# Antibody Fv variants against a DUF3253 domain-containing protein

The target is a DUF3253 domain-containing protein from Alphaproteobacteria: MSETIEDLVFRLASERGLGKTICPTEAAKAAAEQRGEEDWHGRLSDVRAAAVRLARRGKLAVYRKGKPVDPNNFKGIYRIGLPAPDAADETEPEAEAVITDAERSDGGDD

The starting Fv, numbered sequentially along each chain, is: VH: QVQLQESGPGLVKPSQTLSLTCSFSGFSLNKYHVGVGWIRQPSGKGLEWLAHIYYGDDDDYNPSLKSRLTISKDTSKNQVSLKITSVTAADTAVYFCAHRNEFRLRKEYWGQGTLVTVSS VL: DIQMTQSTSSLSASVGDRVTITCRASQSIYKFLNWYQQKPGKAVKLLIYYASYLASGVPSRFSGSGSGTDYTLTISSLQQEDFATYFCQQFYLIPVTFGQGTKLEIK

Here is the predicted structure of the unmutated complex.
């Protein structure tokens, strides 16, 4: 098991399966446990960053109140899960207000 | 109606750089979960995934080929390009591009493929 | 890398037959598995996604099942247009990998 926090988050969400979610706390606790750390709170920011990266690639989705949200523009309590595979013709998760290529590409096109 | 079309040189000499273009319509690279990938198939053999590019995220490369591959996009032209450096006969294959939308996995579209032959 | 193995490279069958094609992953892939159909001169067609979901426009005679490392594609009553090569693909981890394919031929 190559255990970057990104790989761990993806594995936990994948194990939970389609139509279900995990919370950031359980992922942070798992990351700390694998590293022999007693305090998992320091891993919450790492988990959030991993969830955002995975959601940008469509591997996962960030959920609030049971609905997927823009991974680049959300606050508060969130959950992590697989994106819904049968969302054909449904509205995709809405970005906060108008998001332009320039706004989303300020970190580069790589 | 989503369509993808590959274009390439047909014939490339060993040690040169192979350049491929995927031109597409019916979607744009304007959302983070939408991407275009490249897959190849040598004659009578299996499929090999090469690379994938998304709108606003890092590119993914097959690690076994990463040092020779460059994927890039031109969103204003609805094009994705792939370059393969230092080609050999092992790079002779039909090359496909494919569209993938991670929120609409029940729909995935491939181009018809373009043959590239590496020969002296 | 996750190796995908299709143990049968070629299979002969008649119209009306029930056909099963198998695919094994070298590690658990959590149902991140697609099935594709390839015919000469045509674009590759997605049949099944996430191991068991039918892709858009695909006839209901196609079905998929499996979990963990073992997955199957079933054609319940083979039709003339189903003679093709079938590939499985895992998309759990990079690199994305394919089985070597199973060519379904008319008996």
């Amino acid at each position: 098991m190559s255990e970057t926090i990104e790989d761990l988050v993806f594995r936990l969400a994948s194990e939970r399966g389609l139509g279900k979610t995990i919370c950031p706390t359980e992922a942070a606790k798992a990351a700390a446990e694998q590293r022999g750390e007693e305090d998992w709170h320091g891993r919450l920011s790492d988990v959030r960053a991993a969830a955002v990266r995975l959601a940008r690639r469509g591997k996962l989705a960030v959920y609030r109140k049971g609905k997927p949200v823009d991974p680049n523009n959300f606050k508060g309590i969130y959950r992590i899960g697989l994106p819904a595979p049968d969302a054909a013709d449904e509205t995709e998760p809405e970005a906060e207000a108008v998001i332009t290529d320039a706004e989303r590409s300020d970190g580069g096109d790589d | 109606q989503v369509q993808l079309q590959e274009s390439g040189p047909g014939l490339v000499k060993p040690s040169q750089t192979l350049s491929l273009t995927c031109s597409f319509s019916g979607f744009s690279l304007n959302k983070y979960h939408v991407g275009v990938g490249w897959i190849r198939q040598p004659s009578g053999k299996g499929l090999e995934w090469l690379a994938h590019i998304y709108y606003g995220d890092d590119d993914d490369y097959n690690p076994s080929l990463k040092s020779r591959l460059t994927i890039s996009k031109d969103t204003s032209k609805n094009q994705v390009s792939l370059k393969i450096t230092s080609v050999t006969a092992a790079d002779t294959a039909v090359y496909f591009c494919a569209h993938r939308n991670e929120f609409r996995l029940r729909k995935e579209y491939w181009g018809q493929g373009t043959l590239v032959t590496v020969s002296s | 890398d996750i190796q995908m193995t299709q143990s049968t490279s070629s299979l002969s069958a008649s119209v009306g037959d029930r056909v099963t094609i198998t695919c094994r992953a070298s590690q658990s892939i959590y149902k991140f598995l697609n099935w594709y159909q390839q015919k000469p001169g045509k674009a590759v067609k997605l049949l099944i996604y996430y191991a068991s979901y039918l892709a858009s426009g695909v006839p209901s005679r196609f079905s998929g099942s499996g979990s963990g490392t073992d997955y199957t594609l079933t054609i319940s009553s083979l039709q003339q247009e189903d003679f093709a090569t079938y590939f499985c693909q895992q998309f759990y981890l990079i690199p994305v990998t394919f089985g070597q394919g199973t060519k379904l031929e008319i008996k």

All structures and effects described here are model predictions, and none has been checked by experiment.

## Round 1

Three replacements are combined: Y to R at heavy-chain position 32, K to I at heavy-chain position 107 and Y to N at light-chain position 92. The variant is a much poorer predicted binder, so the starting design remains the parent sequence. In the parent, heavy-chain Y32 rests against target R56 and light-chain Y92 against target F10, while heavy-chain K107 has no stable contact. Losing the aromatic contacts may be responsible, but the model cannot place the variant reliably, and no replacement can be singled out.

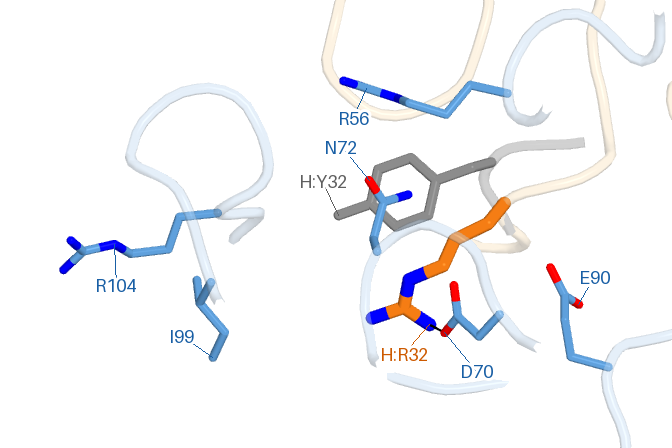
Y to R at heavy-chain position 32 near target R56, D70 and N72, with the old side chain gray, the new one orange and target residues blue. Dashes in these pictures mark polar contacts in a single prediction; only those that persist from model to model count as bonds in the text.

## Round 2

F to Y at heavy-chain position 103 accompanies Y to N at light-chain position 50 and Y to F at light-chain position 92. By the model, this variant is far less likely to bind, and it is dropped. In the parent sequence, heavy-chain F103 meets target P83 and E92, while light-chain Y50 and Y92 meet target P85 and F10, respectively. No dependable binding arrangement emerges for the variant, so its contacts cannot explain the loss.

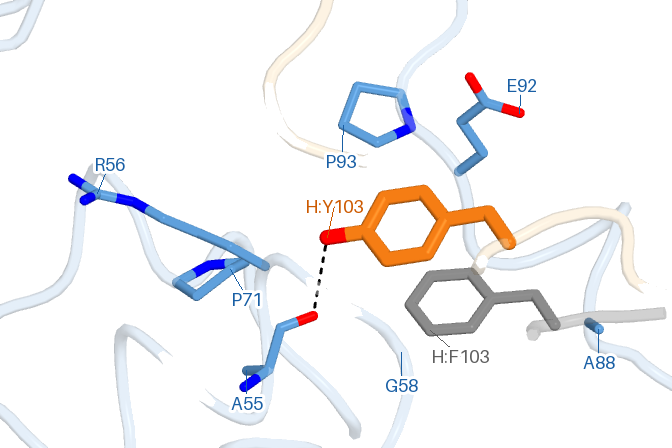
F to Y at heavy-chain position 103, with target residues including G58, E92 and P93.

## Round 3

Y to L at light-chain position 50, in CDR-L2, gives a poorer predicted binder and is not kept. Leucine still contacts target P85, as tyrosine does, but the Fv shifts on the target. Aromatic rings stack well against proline, and a branched aliphatic side chain may fit this surface less well.

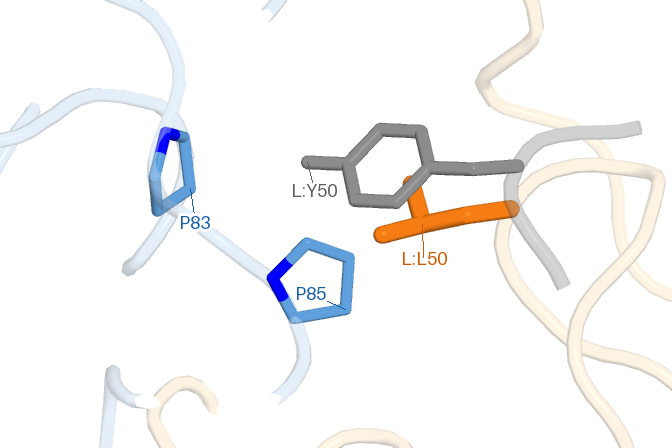
Y to L at light-chain position 50, beside target P83 and P85.

## Round 4

H to A at heavy-chain position 33, in CDR-H1, yields a much better predicted binder, which becomes the parent sequence. Histidine lies against target E92, whereas alanine forms a backbone-to-backbone hydrogen bond with target R56. As the Fv repositions, heavy-chain Y32 reaches target A55 and P71, heavy-chain D58 forms a salt bridge with target R56, and light-chain Y49 leaves target P85. The smaller side chain probably lets the loop's backbone approach the target helix that carries R56.

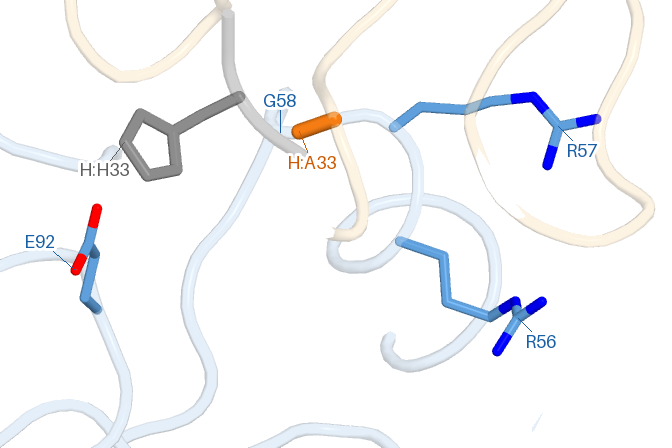
H to A at heavy-chain position 33, with target R56, R57, G58 and E92.

## Round 5

With E to G at heavy-chain position 102, in CDR-H3, the model finds the Fv more likely to bind, and the replacement is carried forward. Glutamate sits against target R57 and G58, while glycine only grazes target G58 and P83. Heavy-chain Y32 trades target A55 for D70, and light-chain Y49 regains target P85 but loses its hydrogen bond to target D86. Removing the side chain may relieve crowding or allow a more suitable loop shape.

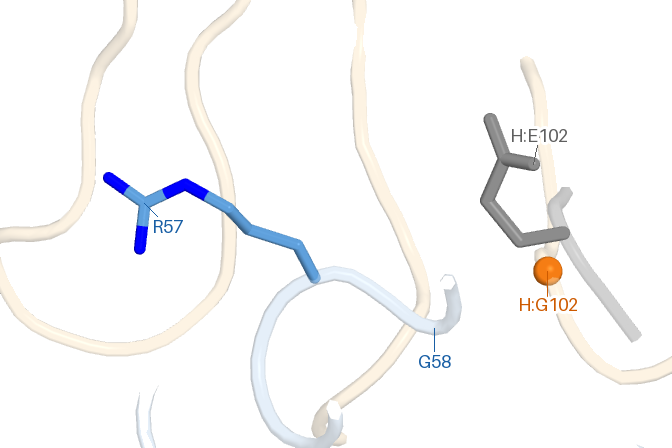
E to G at heavy-chain position 102, beside target R57 and G58.

## Round 6

D to E at heavy-chain position 60, in CDR-H2, leaves predicted binding about the same, and the parent sequence stands. The longer acid keeps the salt bridge to target R57 and adds another to target K59. Losses elsewhere may offset this: heavy-chain Y32, D58 and D59 give up their interactions with target D70, R56 and R57, respectively.

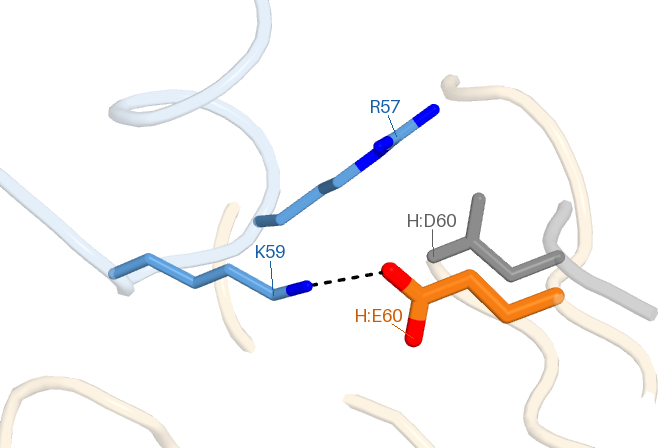
D to E at heavy-chain position 60, with target R57 and K59.

## Round 7

Y to F at light-chain position 53, in CDR-L2, produces a comparable predicted binder and is not adopted. The ring stays on target L18 and also reaches P85, suggesting that the hydroxyl is dispensable at this nonpolar patch. Heavy-chain K107 gains a salt bridge with target D89, while heavy-chain D59 loses its hydrogen bond to target R57 and light-chain Y30 leaves target R11.

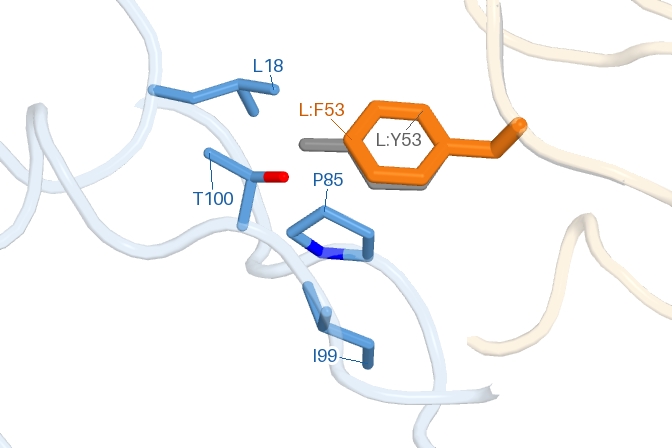
Y to F at light-chain position 53 near target L18 and P85, with the parent overlaid on the variant's pose.

## Round 8

The heavy chain receives D to W at position 60, F to Y at position 103 and R to K at position 106. The result is a poorer predicted binder and is set aside. Heavy-chain Y103 keeps the contact with target P83, adds target G58 and P93, and hydrogen-bonds to the backbone of target A55 and L60. However, heavy-chain W60 touches target R57 without the former salt bridge, and heavy-chain K106 loses arginine's pairing with target D89. Heavy-chain Y32 also moves from target D70 and P71 to N72. Together, the losses appear to outweigh the new bonds.

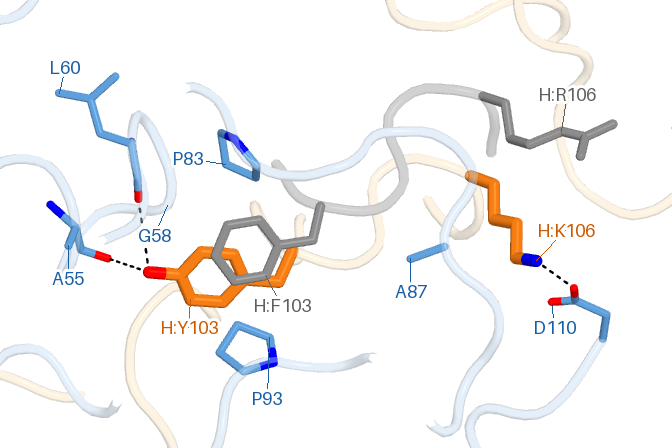
F to Y at heavy-chain position 103 and R to K at position 106, with target residues including A55, G58, L60 and P83.

## Round 9

After D to Q at heavy-chain position 59, in CDR-H2, the Fv is about as likely to bind, by the model, and the parent sequence is retained. A backbone hydrogen bond to target R57 gives way to a glancing contact, while heavy-chain F103 picks up target A61. The negative charge here seems to contribute little.

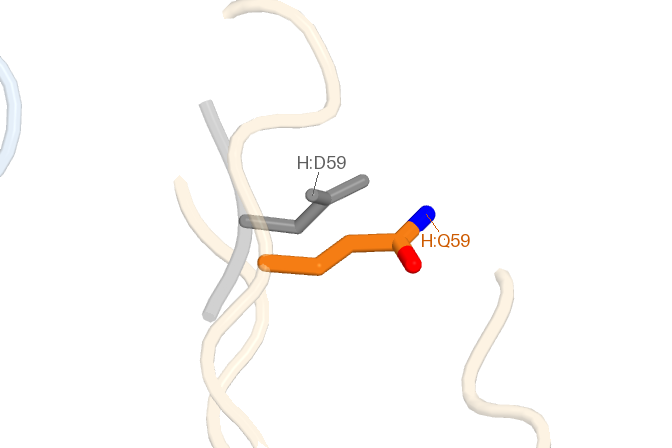
D to Q at heavy-chain position 59, with no target residue near enough to be drawn.

## Round 10

S to F at heavy-chain position 28 is combined with Y to Q at heavy-chain position 32 and L to K at light-chain position 93. Predicted binding is essentially unchanged, and none is kept. Heavy-chain position 28 makes no lasting contact with either side chain, and light-chain K93 loses leucine's marginal contact with target D7. Heavy-chain Q32 retains target P71 but not D70. A new backbone hydrogen bond from heavy-chain G56 to target R56 may balance that lost between heavy-chain D59 and target R57.

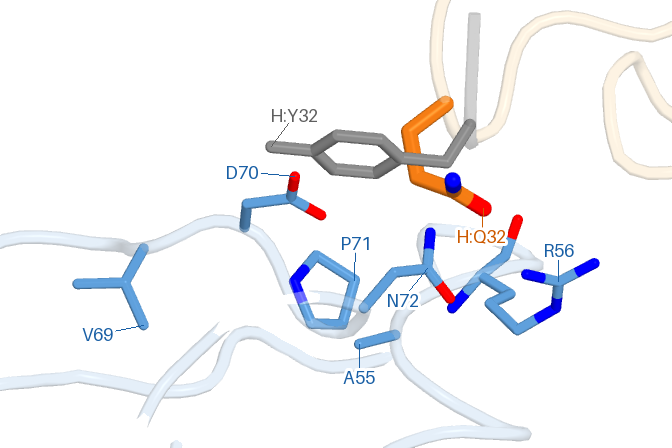
Y to Q at heavy-chain position 32, near target R56, D70 and P71.

## Round 11

F to L at heavy-chain position 103 comes with F to H at light-chain position 32 and F to D at light-chain position 91. This is a better predicted binder, and all three enter the parent sequence. Light-chain H32, in CDR-L1, preserves the ring contacts with target F10 and L82 and adds a hydrogen bond to target S14. Heavy-chain L103 leaves target P83 and only brushes D86. Light-chain D91 skims target F10 as well as K59, which phenylalanine also skims, and light-chain Y92 gains target R11. Histidine's polar ring plausibly suits this mixed surface, but its contribution is not isolated.

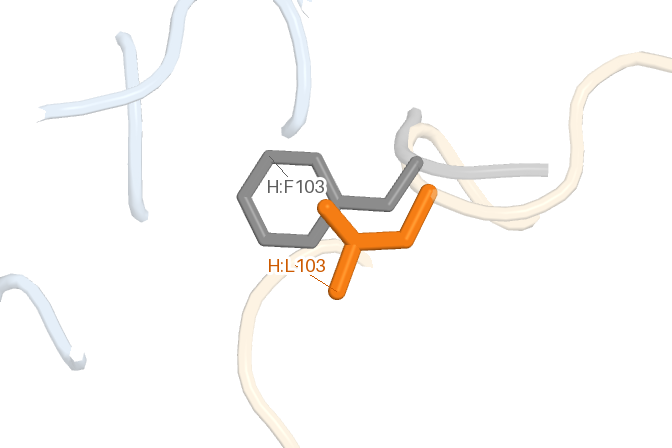
F to L at heavy-chain position 103, with the parent overlaid on the variant's pose and no target residue close enough to show.

## Round 12

The replacements are D to T at heavy-chain position 60, R to M at heavy-chain position 104 and S to I at light-chain position 56. The model rates binding about equally likely, so the parent sequence stays. Heavy-chain T60 loses the salt bridge to target R57, and heavy-chain M104 exchanges contact with target D86 for a faint one with E90. Light-chain position 56 still has no stable partner. Heavy-chain D58 and D59 also lose bonds to target R56 and R57, respectively. The contacts do not explain why these losses cost so little.

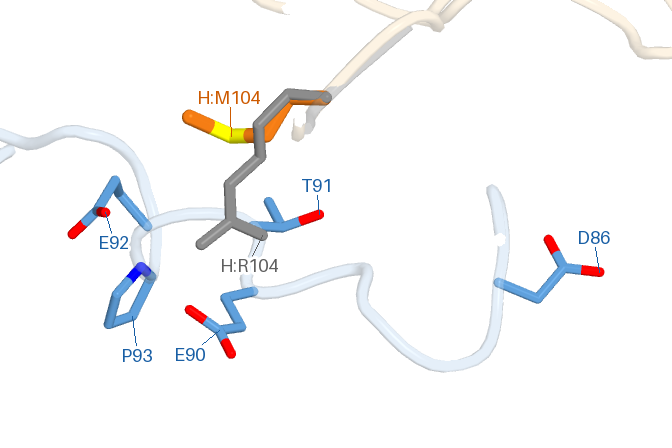
R to M at heavy-chain position 104, with target residues including D86 and E90.

## Round 13

Y to A at light-chain position 92, in CDR-L3, makes the Fv less likely to bind, by the model, and tyrosine is retained. The backbone hydrogen bond to target K59 survives, but packing against target F10 and R11 disappears. Light-chain Y30 loses its hydrogen bond to target E15, and light-chain H32 leaves target L82. The large ring probably supports this whole patch, and a new salt bridge from heavy-chain R104 to target D89 does not appear to compensate.

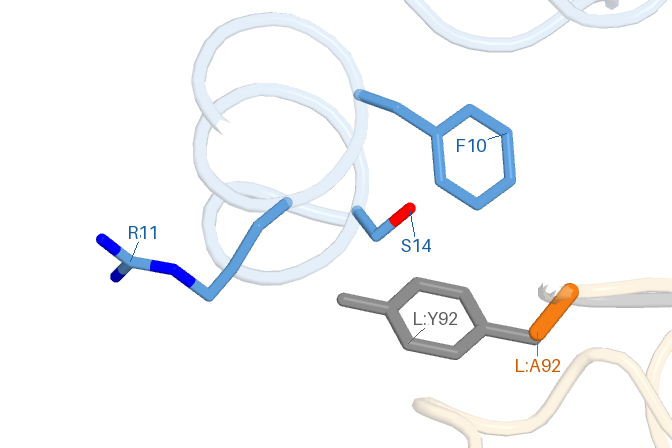
Y to A at light-chain position 92, with target F10, R11 and S14.

## Round 14

L to N at light-chain position 93, in CDR-L3, gives a similar predicted binder and is not carried forward. Asparagine loses leucine's contact with target D7. The hydrogen bond from light-chain Y30 to target E15 and the contact of light-chain Y92 with target R11 also go. Both are lost in round 13 too, which suggests that packing on target F10 and L82 matters more there.

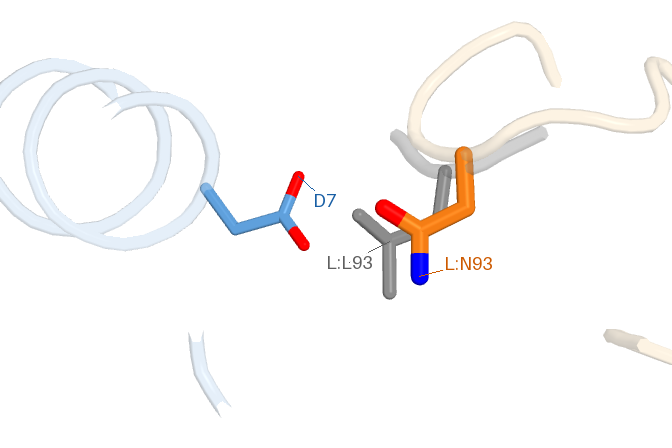
L to N at light-chain position 93, beside target D7.

## Round 15

The heavy chain takes Y to E at position 55, R to W at position 104 and Y to F at position 109. Predicted binding holds level, and the parent sequence is unchanged. Where heavy-chain Y55 leans on target R56, glutamate makes a salt bridge and a backbone hydrogen bond. Heavy-chain W104 lies on target P83 and P85 instead of D86, and heavy-chain position 109 remains without a steady partner. The new pairings are chemically reasonable but may only replace what is lost, including the bond from heavy-chain D59 to target R57.

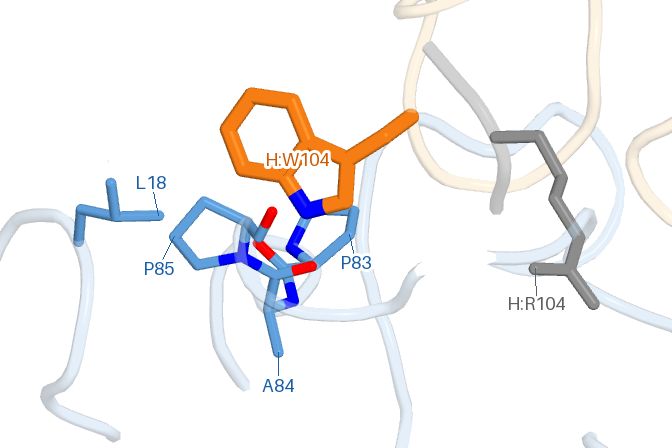
R to W at heavy-chain position 104 near target L18, P83, A84 and P85, with the parent overlaid on the variant's pose.

## Round 16

R to L at heavy-chain position 104, in CDR-H3, makes neither a better nor a poorer predicted binder and is not kept. Its contact moves from target D86 to D89, which also gains a salt bridge with heavy-chain K107. Alongside the methionine and tryptophan variants, this suggests a tolerant position that needs no positive charge.

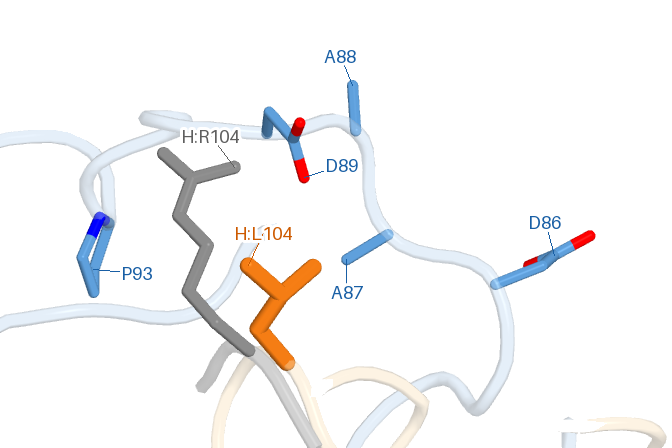
R to L at heavy-chain position 104, with target residues including D86 and D89.

## Final design and target preferences

The best design is the round 11 variant, a much better predicted binder than the start, with a confidently modelled interface. It carries H to A at position 33, E to G at position 102 and F to L at position 103 in the heavy chain, plus F to H at position 32 and F to D at position 91 in the light chain.

Its sequence is: VH: QVQLQESGPGLVKPSQTLSLTCSFSGFSLNKYAVGVGWIRQPSGKGLEWLAHIYYGDDDDYNPSLKSRLTISKDTSKNQVSLKITSVTAADTAVYFCAHRNGLRLRKEYWGQGTLVTVSS VL: DIQMTQSTSSLSASVGDRVTITCRASQSIYKHLNWYQQKPGKAVKLLIYYASYLASGVPSRFSGSGSGTDYTLTISSLQQEDFATYFCQQDYLIPVTFGQGTKLEIK

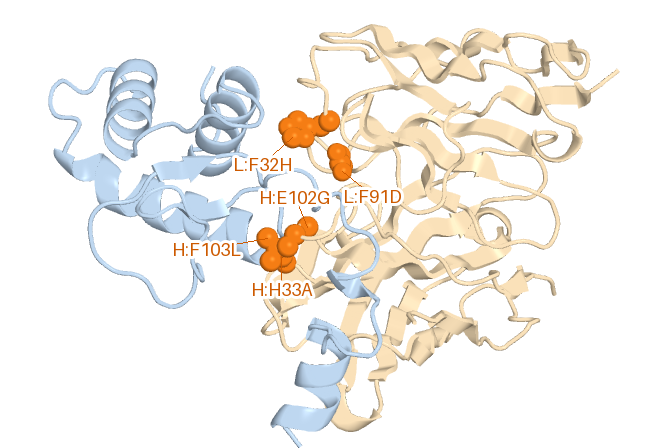
The final complex, with the target pale blue, the Fv pale orange and side chains that differ from the start as orange spheres.

On the heavy chain, the predictions favor small residues near target R56 to G58: alanine at position 33, whose backbone bonds to target R56, and glycine at position 102. Heavy-chain Y54, Y55, D58 and D60 meet target R56 and R57 with rings and negative charges, although individual salt bridges appear expendable and extra ones bring no clear gain. Heavy-chain positions 59 and 104 tolerate the alternatives tried.

On the light chain, the predictions favor rings over the target's nonpolar patches: Y92 on target F10, H32 between target F10, L82 and S14, and Y50 with an aromatic residue at position 53 around target L18, L82 and P85. They disfavor replacing light-chain Y50 with leucine or light-chain Y92 with alanine. Tyrosine at heavy-chain position 103 also merits caution, since both variants carrying it are poorer predicted binders, though it is never tested alone.